Biochemist: This site is mostly beta strand and rich in glutamine, serine and threonine, polar groups that water already satisfies. How does a binder compete with water there? The target is a CsgH-like domain-containing protein from Noviherbaspirillum, or possibly one domain of it.

Target sequence: MVADADLQVWLDSTPGGGQMVMVPYVKSVNDVRLGFRMDVLQQAGAGTSRISQQGQITALAARPTRLGQVTVSVQPDANCKVELTLKRDGQGESTYRFDCTGKPAPVT

Starting minibinder, 79 residues: DILKKLKKELEKLKKGKKKIKFEIKKSKDSDIDKFLKKHYDALKQQLLDFLLSGKDQTVTFEFTDGENGDKIKFTITIN

In silico complex, binder last:
Amino acid sequence: MVADADLQVWLDSTPGGGQMVMVPYVKSVNDVRLGFRMDVLQQAGAGTSRISQQGQITALAARPTRLGQVTVSVQPDANCKVELTLKRDGQGESTYRFDCTGKPAPVT
Amino acid sequence: DILKKLKKELEKLKKGKKKIKFEIKKSKDSDIDKFLKKHYDALKQQLLDFLLSGKDQTVTFEFTDGENGDKIKFTITIN
Repeated sequence: MVADADLQVWLDSTPGGGQMVMVPYVKSVNDVRLGFRMDVLQQAGAGTSRISQQGQITALAARPTRLGQVTVSVQPDANCKVELTLKRDGQGESTYRFDCTGKPAPVT
Repeated sequence: DILKKLKKELEKLKKGKKKIKFEIKKSKDSDIDKFLKKHYDALKQQLLDFLLSGKDQTVTFEFTDGENGDKIKFTITIN
């Protein structure tokens, strides 16, 4: 779970059947309209894939709100990362990083 | 044509669903048939996973060859 002053953000990752289903959530202190972009990057010796999903949602105060969903096939020896970008109206973007199991990743 | 085969296989899986719009872009001077032959199974599987992820959103898939940096991009709109 990664938080700033108004938002809690996390990634729910469920493995199964050689796949991984990743669902990002946000919980806001106040009602808020958010733009989001989720990027899933898998890097392996044979190549790199990137899946991008974007949209807009309204998050109701104090309620966990699902932003989207990406499913990937698990690849051996691949680095798998998720970057989630949220934008509030009239404010800058916030970027959150996870590995594909849902653990927060370092910024750098 | 390998690209045409891939498009047909993807359309089978979206049978009865809303419109799939494919936009395919590759690096300049790349031989797309050789690229697809090399990466066909991986691309097919990842595109199938991507289609299963779909909601009323625009989703973009990029794949970059690890040896030469050639890229292919698919933009898919699912309603």

Structural biologist: All the structures and outcomes we discuss are computed predictions, not measurements. Initially, the binder's second strand pairs with a target strand: binder T60, E62 and T64 form backbone hydrogen bonds with target S52, R50 and T48, and binder loop residue G66 continues the pairing with target A46. Each round makes replacements in the parent, the best binder so far.

Biochemist: What do Q45K and S53T do?

Structural biologist: Both sit in the binder's second helix, where Q45 grazes target Q19 and S73, and S53 grazes target Q53 and Q69. The pair is predicted to be advantageous and gives the new parent. K45 rests against target Q19 and T71, while T53 only brushes target R66. Lysine's longer chain may fit better, though neither replacement can be credited alone.

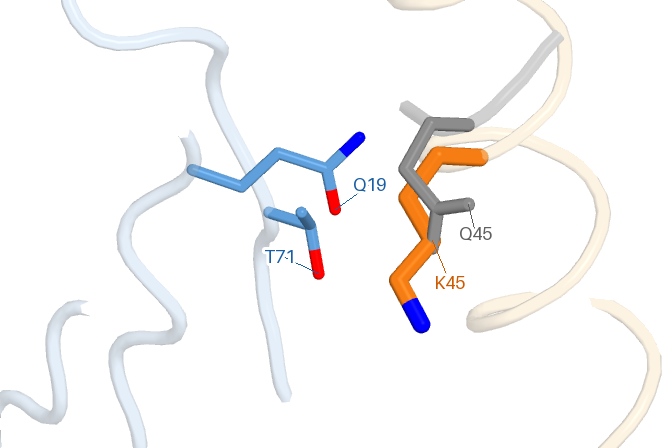
Q45K beside target Q19 and T71, with the old binder laid onto the new pose, the old side chain gray, the new one orange and target residues blue. Throughout, dashed lines are the polar contacts of just the one model drawn; the description keeps to bonds found in a majority of the models.

Biochemist: And T60Q with E62S?

Structural biologist: T60 and E62 pair with the backbone of target S52 and R50. The modelled interaction gets weaker, so the parent stays. No reliable binding geometry emerges. Losing threonine, which favors strands, may loosen the pairing.

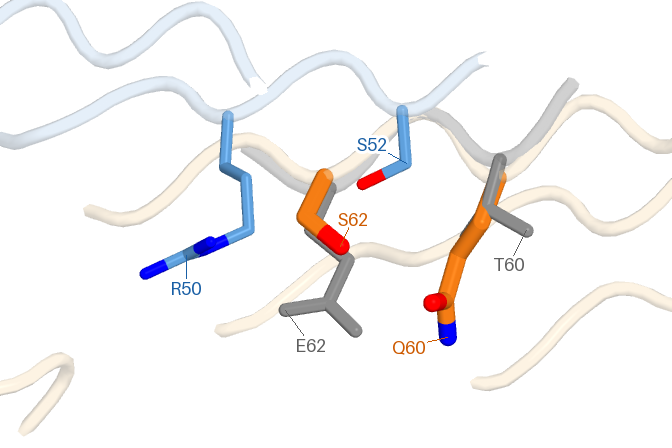
T60Q and E62S with target R50 and S52.

Biochemist: What about K45I and Q46A?

Structural biologist: K45 lies against target Q19 and T71, and Q46 hydrogen-bonds to the backbone of target T71. The replacements are predicted to be damaging and are dropped. The binder's placement becomes uncertain, but alanine cannot supply glutamine's side-chain hydrogen bond, a plausible cost.

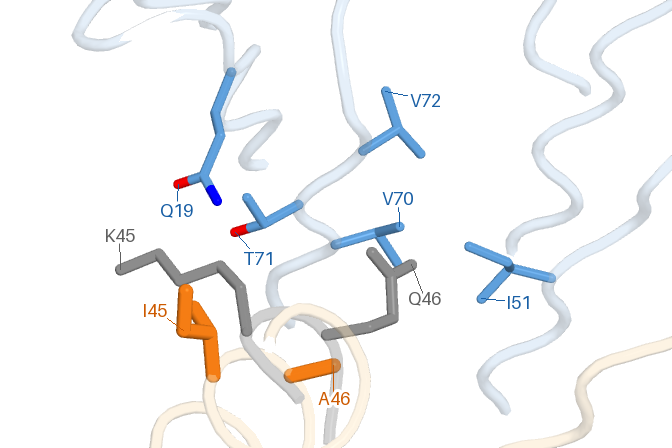
K45I and Q46A with target Q19, I51, V70, T71 and V72.

Biochemist: How do V59I and T64L fare?

Structural biologist: In the pairing strand, V59 contacts target Q53 and T64 bonds to target T48. This variant is expected to be a weaker binder and is set aside. Both new residues merely skim those partners, binder F63 leaves target G47 and T48, and binder G66 loses its bond to target A46. The end of the strand seems to peel away.

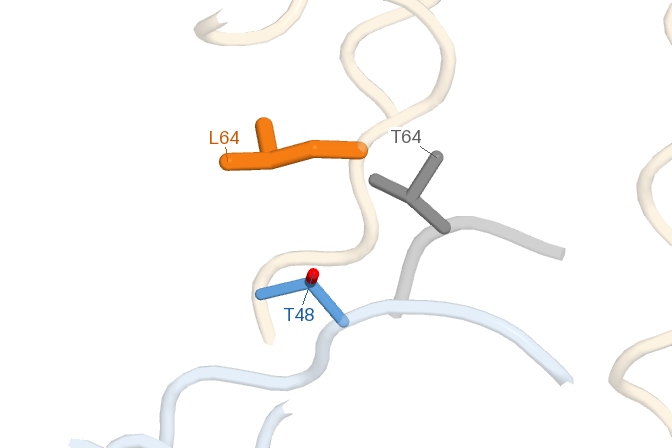
T64L beside target T48.

Biochemist: What happens with K38A and F61V?

Structural biologist: Helix residue K38 hardly reaches target A46, while strand residue F61 covers target S49 and I51. The modelled interaction gets stronger, and both replacements enter the parent. A38 lightly touches target S73 and V61 keeps target I51, although binder F63 loses target G47 and T48. Smaller side chains may let helix and strand settle better together.

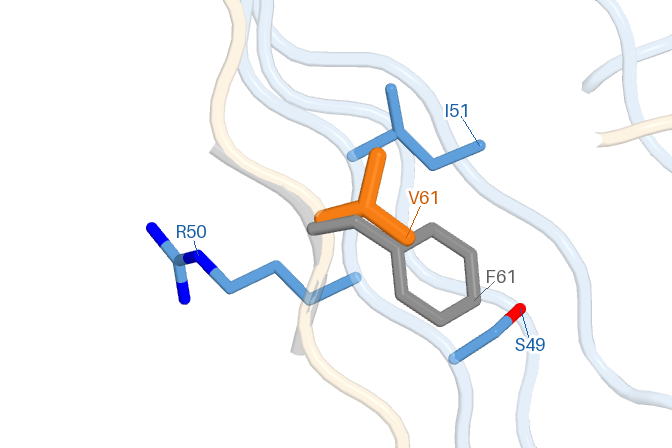
F61V with target S49, R50 and I51.

Biochemist: And F35Y with G66P?

Structural biologist: F35, in the second helix, leans on target A46 and G47, and G66 bonds to target A46. The pair is predicted to destabilize the complex greatly and is dropped. Y35 has no persistent contact. P66 touches target A46 and G47 without the backbone bond, probably because proline lacks an amide hydrogen and restricts the loop.

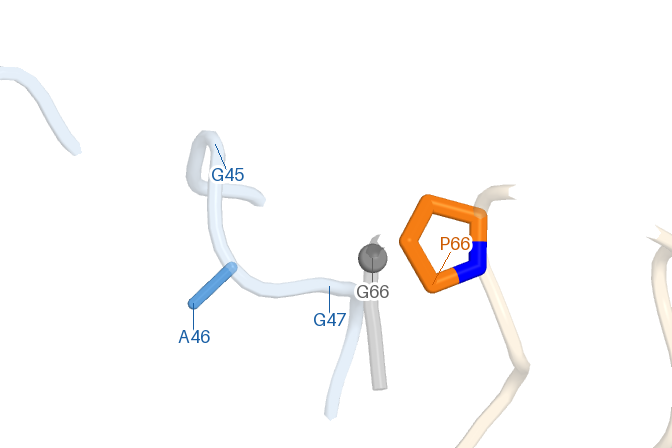
G66P with target G45, A46 and G47.

Biochemist: What follows from H39I and E62K?

Structural biologist: Helix residue H39 meets target Q75, and E62 pairs with target R50. The modelled interaction gets much weaker, leaving the parent unchanged. There is no dependable structure to inspect, though lysine near the target's arginine could introduce repulsion.

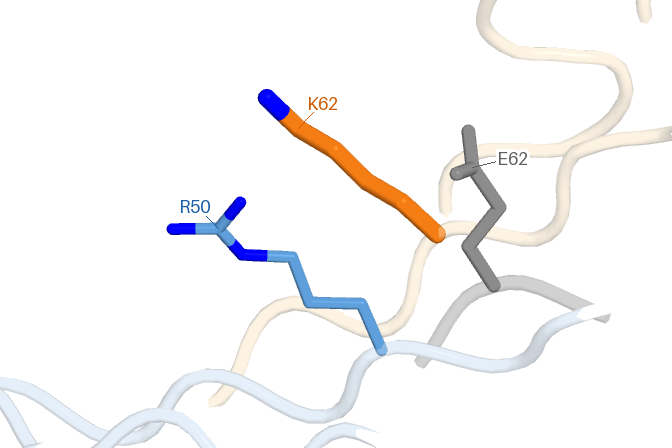
E62K beside target R50.

Biochemist: Suppose the strand takes T60S and E62L?

Structural biologist: The old residues bond to the backbone of target S52 and R50. A weaker binder is expected, so neither is kept. Those bonds survive, but binder G66 loses its bond to target A46. Side chains here may influence how the pairing holds farther along.

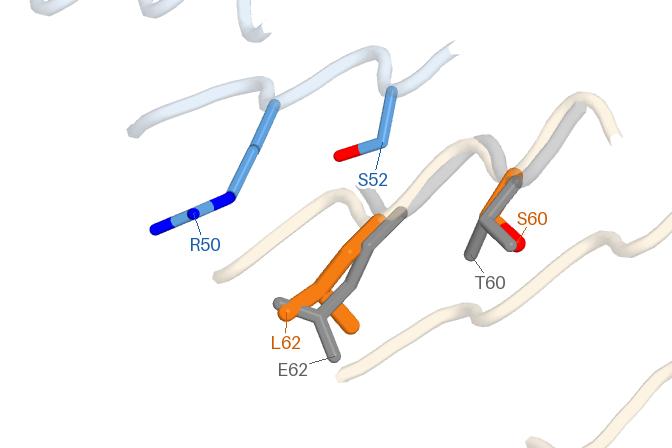
E62L and T60S with target R50 and S52.

Biochemist: What about E62H and T64Q?

Structural biologist: E62 and T64 pair with target R50 and T48. This is predicted to be severely damaging, and the parent stands. The binder cannot be placed with confidence. Losing both a negative charge near arginine and a strand-favoring threonine might undermine the pairing.

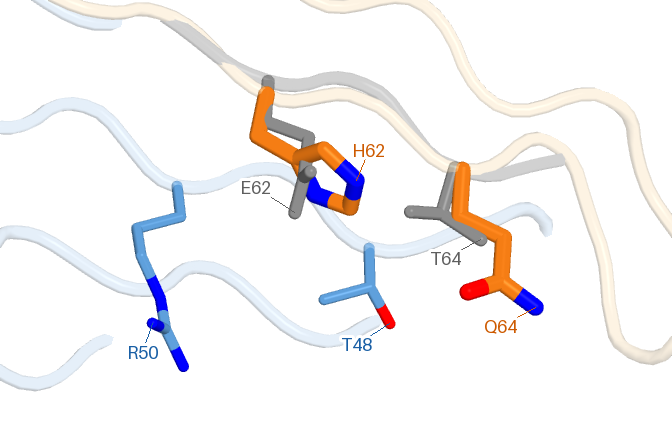
E62H and T64Q with target T48 and R50.

Biochemist: How about K45R with Q57A?

Structural biologist: In this parent, K45 contacts target T71, while strand residue Q57 lies on target F36 and hydrogen-bonds to target Q53. The variant is expected to be a far weaker binder and is discarded. R45 touches target Q19 and T71, but A57 only grazes target Q53 and Q54. Removing glutamine's reach and amide looks the likelier cause.

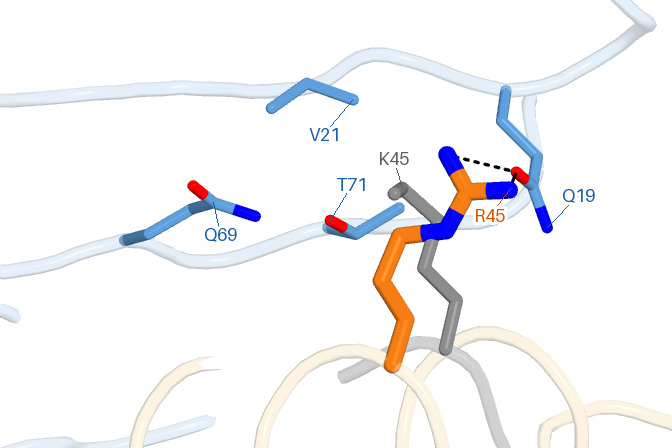
K45R with target Q19, V21, Q69 and T71.

Biochemist: And A42M with Q57N?

Structural biologist: Helix residue A42 nestles against target Q19, V72 and S73, and Q57 engages target F36 and Q53. The modelled interaction weakens, so the parent stays. M42 contacts target I51 instead, and N57 trades its partners for target Q54. Methionine may be too long for alanine's spot, and asparagine too short for glutamine's hydrogen bond.

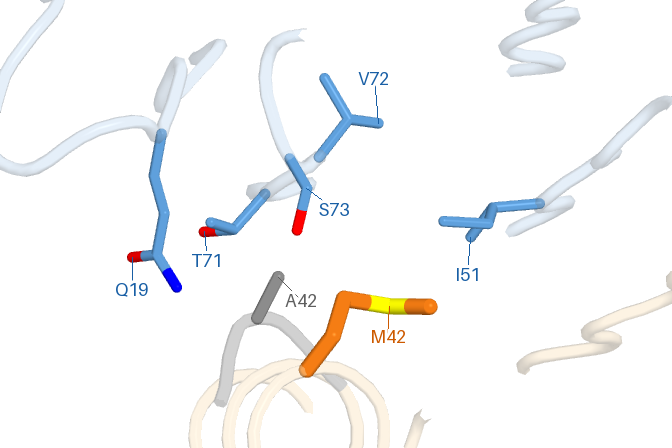
A42M with target Q19, I51, T71, V72 and S73.

Biochemist: What do F50Q and G66H do?

Structural biologist: Helix residue F50 brushes target Q53, and G66 bonds to target A46. They are predicted to destabilize the complex sharply when replaced this way, and the variant is dropped. Q50 still brushes target Q53. H66 keeps the backbone bond, lies against target A46 and G47, and adds hydrogen bonds to target T48 and the G45 backbone. These richer contacts do not explain the result.

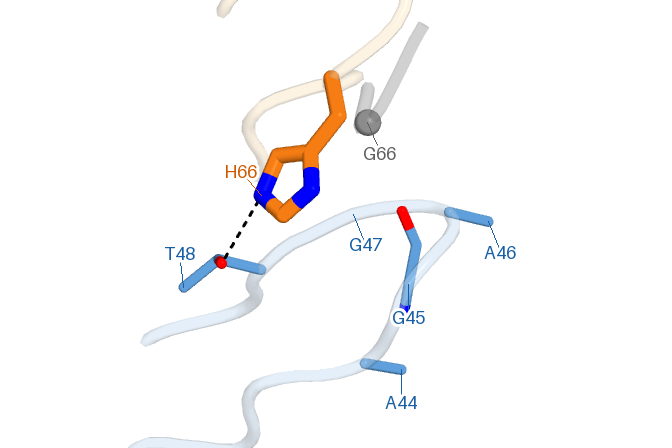
G66H with target A44, G45, A46, G47 and T48.

Biochemist: What if F35Y comes with D49L?

Structural biologist: F35 rests on target A46 and G47, and D49, on the same helix, hydrogen-bonds to target Q69. The pair is predicted to be highly damaging and is not kept. Y35 retains its contacts and bonds to the target A46 backbone. L49 touches target Q69 without a hydrogen bond, and binder K45 loses target T71. Leucine may suit this polar patch poorly, although tyrosine could share the blame.

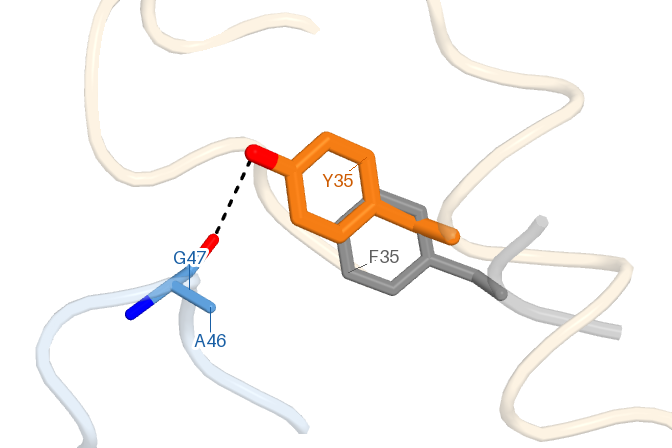
F35Y with target A46 and G47.

Biochemist: And T60A with V61N?

Structural biologist: T60 pairs with target S52, and V61 sits against target I51. The result is expected to be a weaker binder, so the parent remains. Both contacts persist, but binder Q46 loses its bonds to the backbone of target Q69 and T71. Removing beta-branched residues and putting an amide beside isoleucine may disturb how strand and helix sit together.

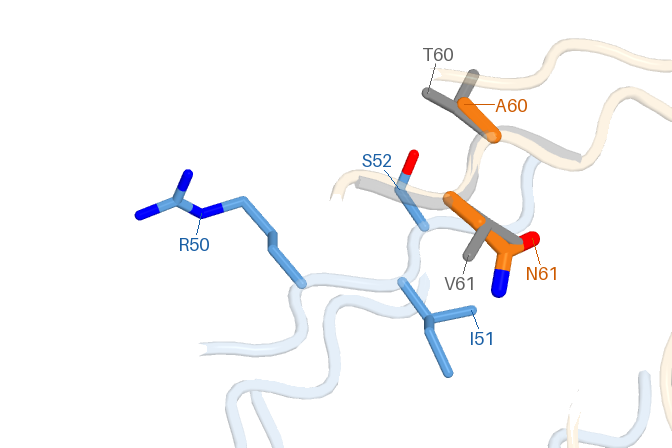
T60A and V61N with target R50, I51 and S52.

Biochemist: How do Q46H and E62W fare?

Structural biologist: Q46 bonds to the backbone of target Q69 and T71 and touches target V70, while E62 pairs with target R50. The modelled interaction becomes far weaker, and both are rejected. H46 contacts target I51, V70 and T71 but hydrogen-bonds only to target Q69. W62 keeps its pairing and lies along target R50. Binder K45 loses target T71, and binder G66 its bond to target A46. Added bulk apparently cannot substitute for well-placed hydrogen bonds.

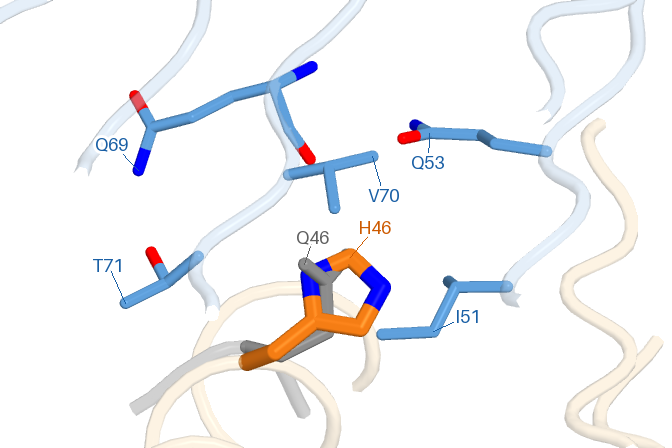
Q46H with target I51, Q53, Q69, V70 and T71.

Biochemist: What about A42L and E62F?

Structural biologist: A42 fits against target Q19, V72 and S73, and E62 bonds to target R50. The combination is predicted to destabilize the complex severely, so the parent holds. No trustworthy arrangement appears, which leaves crowding by leucine and loss of glutamate's charge as conjectures.

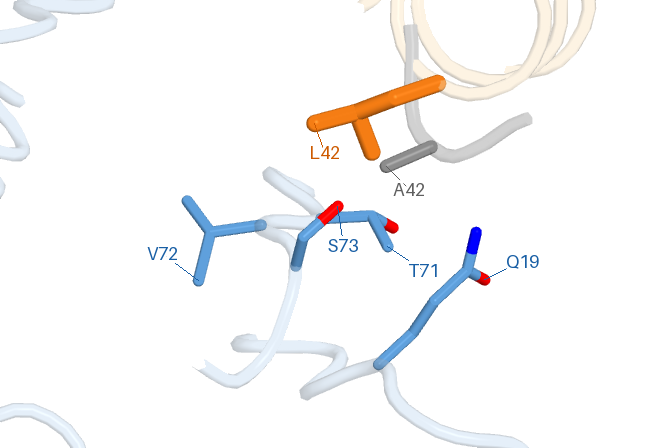
A42L with target Q19, T71, V72 and S73.

Biochemist: And I24V with E67K?

Structural biologist: I24 is in the binder's first strand and E67 in a loop, and neither has a lasting target contact. The pair is predicted to be strongly advantageous and becomes part of the parent. The new residues make no steady contact either, yet binder F35 now reaches target Q75, binder H39 meets target S73, and the binder A38 backbone hydrogen-bonds to that serine. Binder V59 loses target Q53. Altered internal packing or loop charge may reseat the helix, but the contacts do not show how.

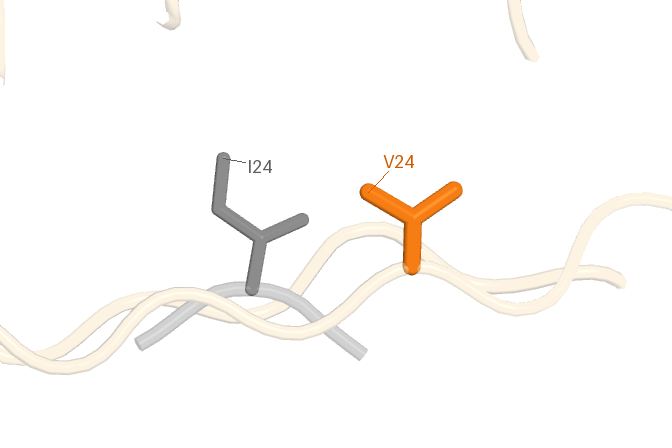
I24V with the old binder laid onto the new pose and no target residue near enough to draw.

Biochemist: What happens with A42M and E62P?

Structural biologist: A42 now touches target Q19, T71, V72 and S73, and E62 still pairs with target R50. A much weaker binder is expected, and the variant is dropped. Its position on the target is unresolved. Proline probably interrupts the strand pairing, and methionine may crowd the helix contact.

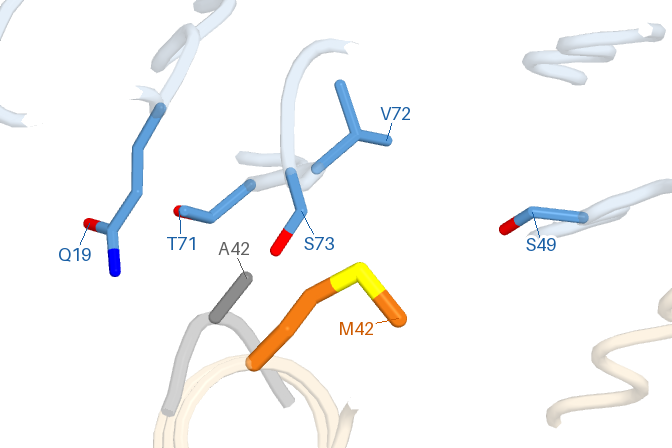
A42M with target Q19, S49, T71, V72 and S73, the variant laid onto the parent's pose.

Biochemist: And A38K with G66A?

Structural biologist: Through their backbones, A38 bonds to target S73 and G66 to target A46. The pair is predicted to be very damaging and is not adopted. K38 only skims target S73 and Q75, while A66 keeps its bond and rests on target A46. Binder V59 regains target Q53, but binder F35, F50 and Q57 lose target Q75, Q53 and G55, respectively. Lysine may displace the helix, or the loop may need glycine's flexibility.

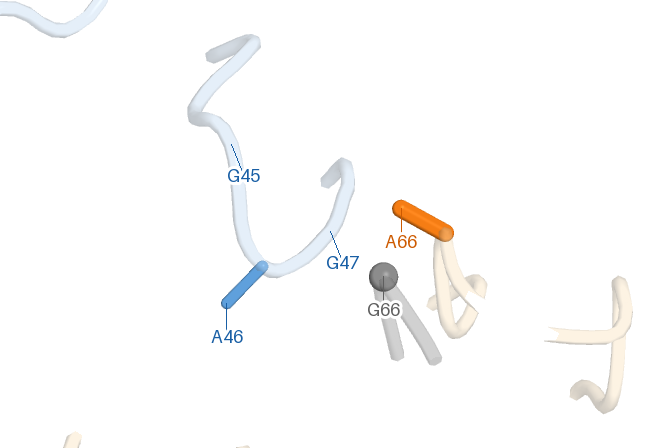
G66A with target G45, A46 and G47.

Biochemist: Which design is best overall?

Structural biologist: The one carrying I24V, K38A, Q45K, S53T, F61V and E67K. It is expected to be a much stronger binder than the starting design, and its interface is predicted with confidence.

Its sequence is: DILKKLKKELEKLKKGKKKIKFEVKKSKDSDIDKFLKAHYDALKKQLLDFLLTGKDQTVTVEFTDGKNGDKIKFTITIN

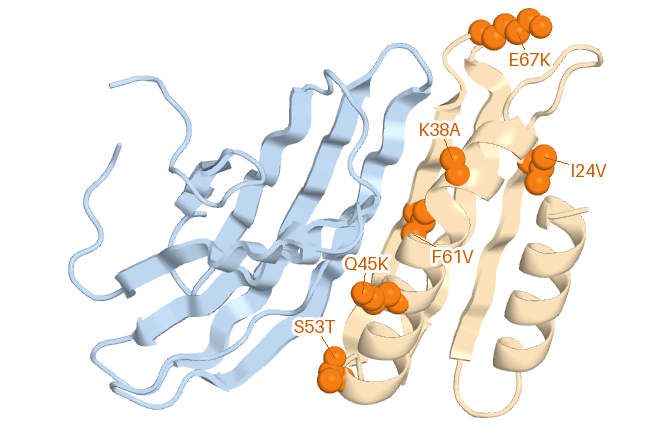
The whole final complex, with the target pale blue, the binder pale orange and side chains that differ from the start as orange spheres.

Biochemist: So what does this target want from a binder?

Structural biologist: The predictions favor a paired strand with a helix alongside, although replacements come in pairs, so individual preferences are inferences. Binder T58, T60, E62, T64 and G66 follow the backbone of target Q54, S52, R50, T48 and A46. On that binder stretch, the favored choices are threonine at 60 and 64, compact hydrophobic valine at 61 against target I51, glutamate at 62 and glycine at 66. Glutamine at 57 has the length to reach target F36 and Q53.

On the helix, they favor alanine at 38 and 42, close to target S73, with F35 over target A46 and G47 and H39 against target Q75. Polar side chains answer the polar surface: binder Q46 bonds to the backbone of target Q69 and T71, binder K45 bonds to target Q19, and binder D49 forms a salt bridge with target R66. Away from the contacts, binder V24 and K67 are favored together.

The predictions argue against bulk at binder position 42, proline along the pairing segment, and giving up binder Q46, Q57, E62 or G66, even where a larger side chain offers more contact.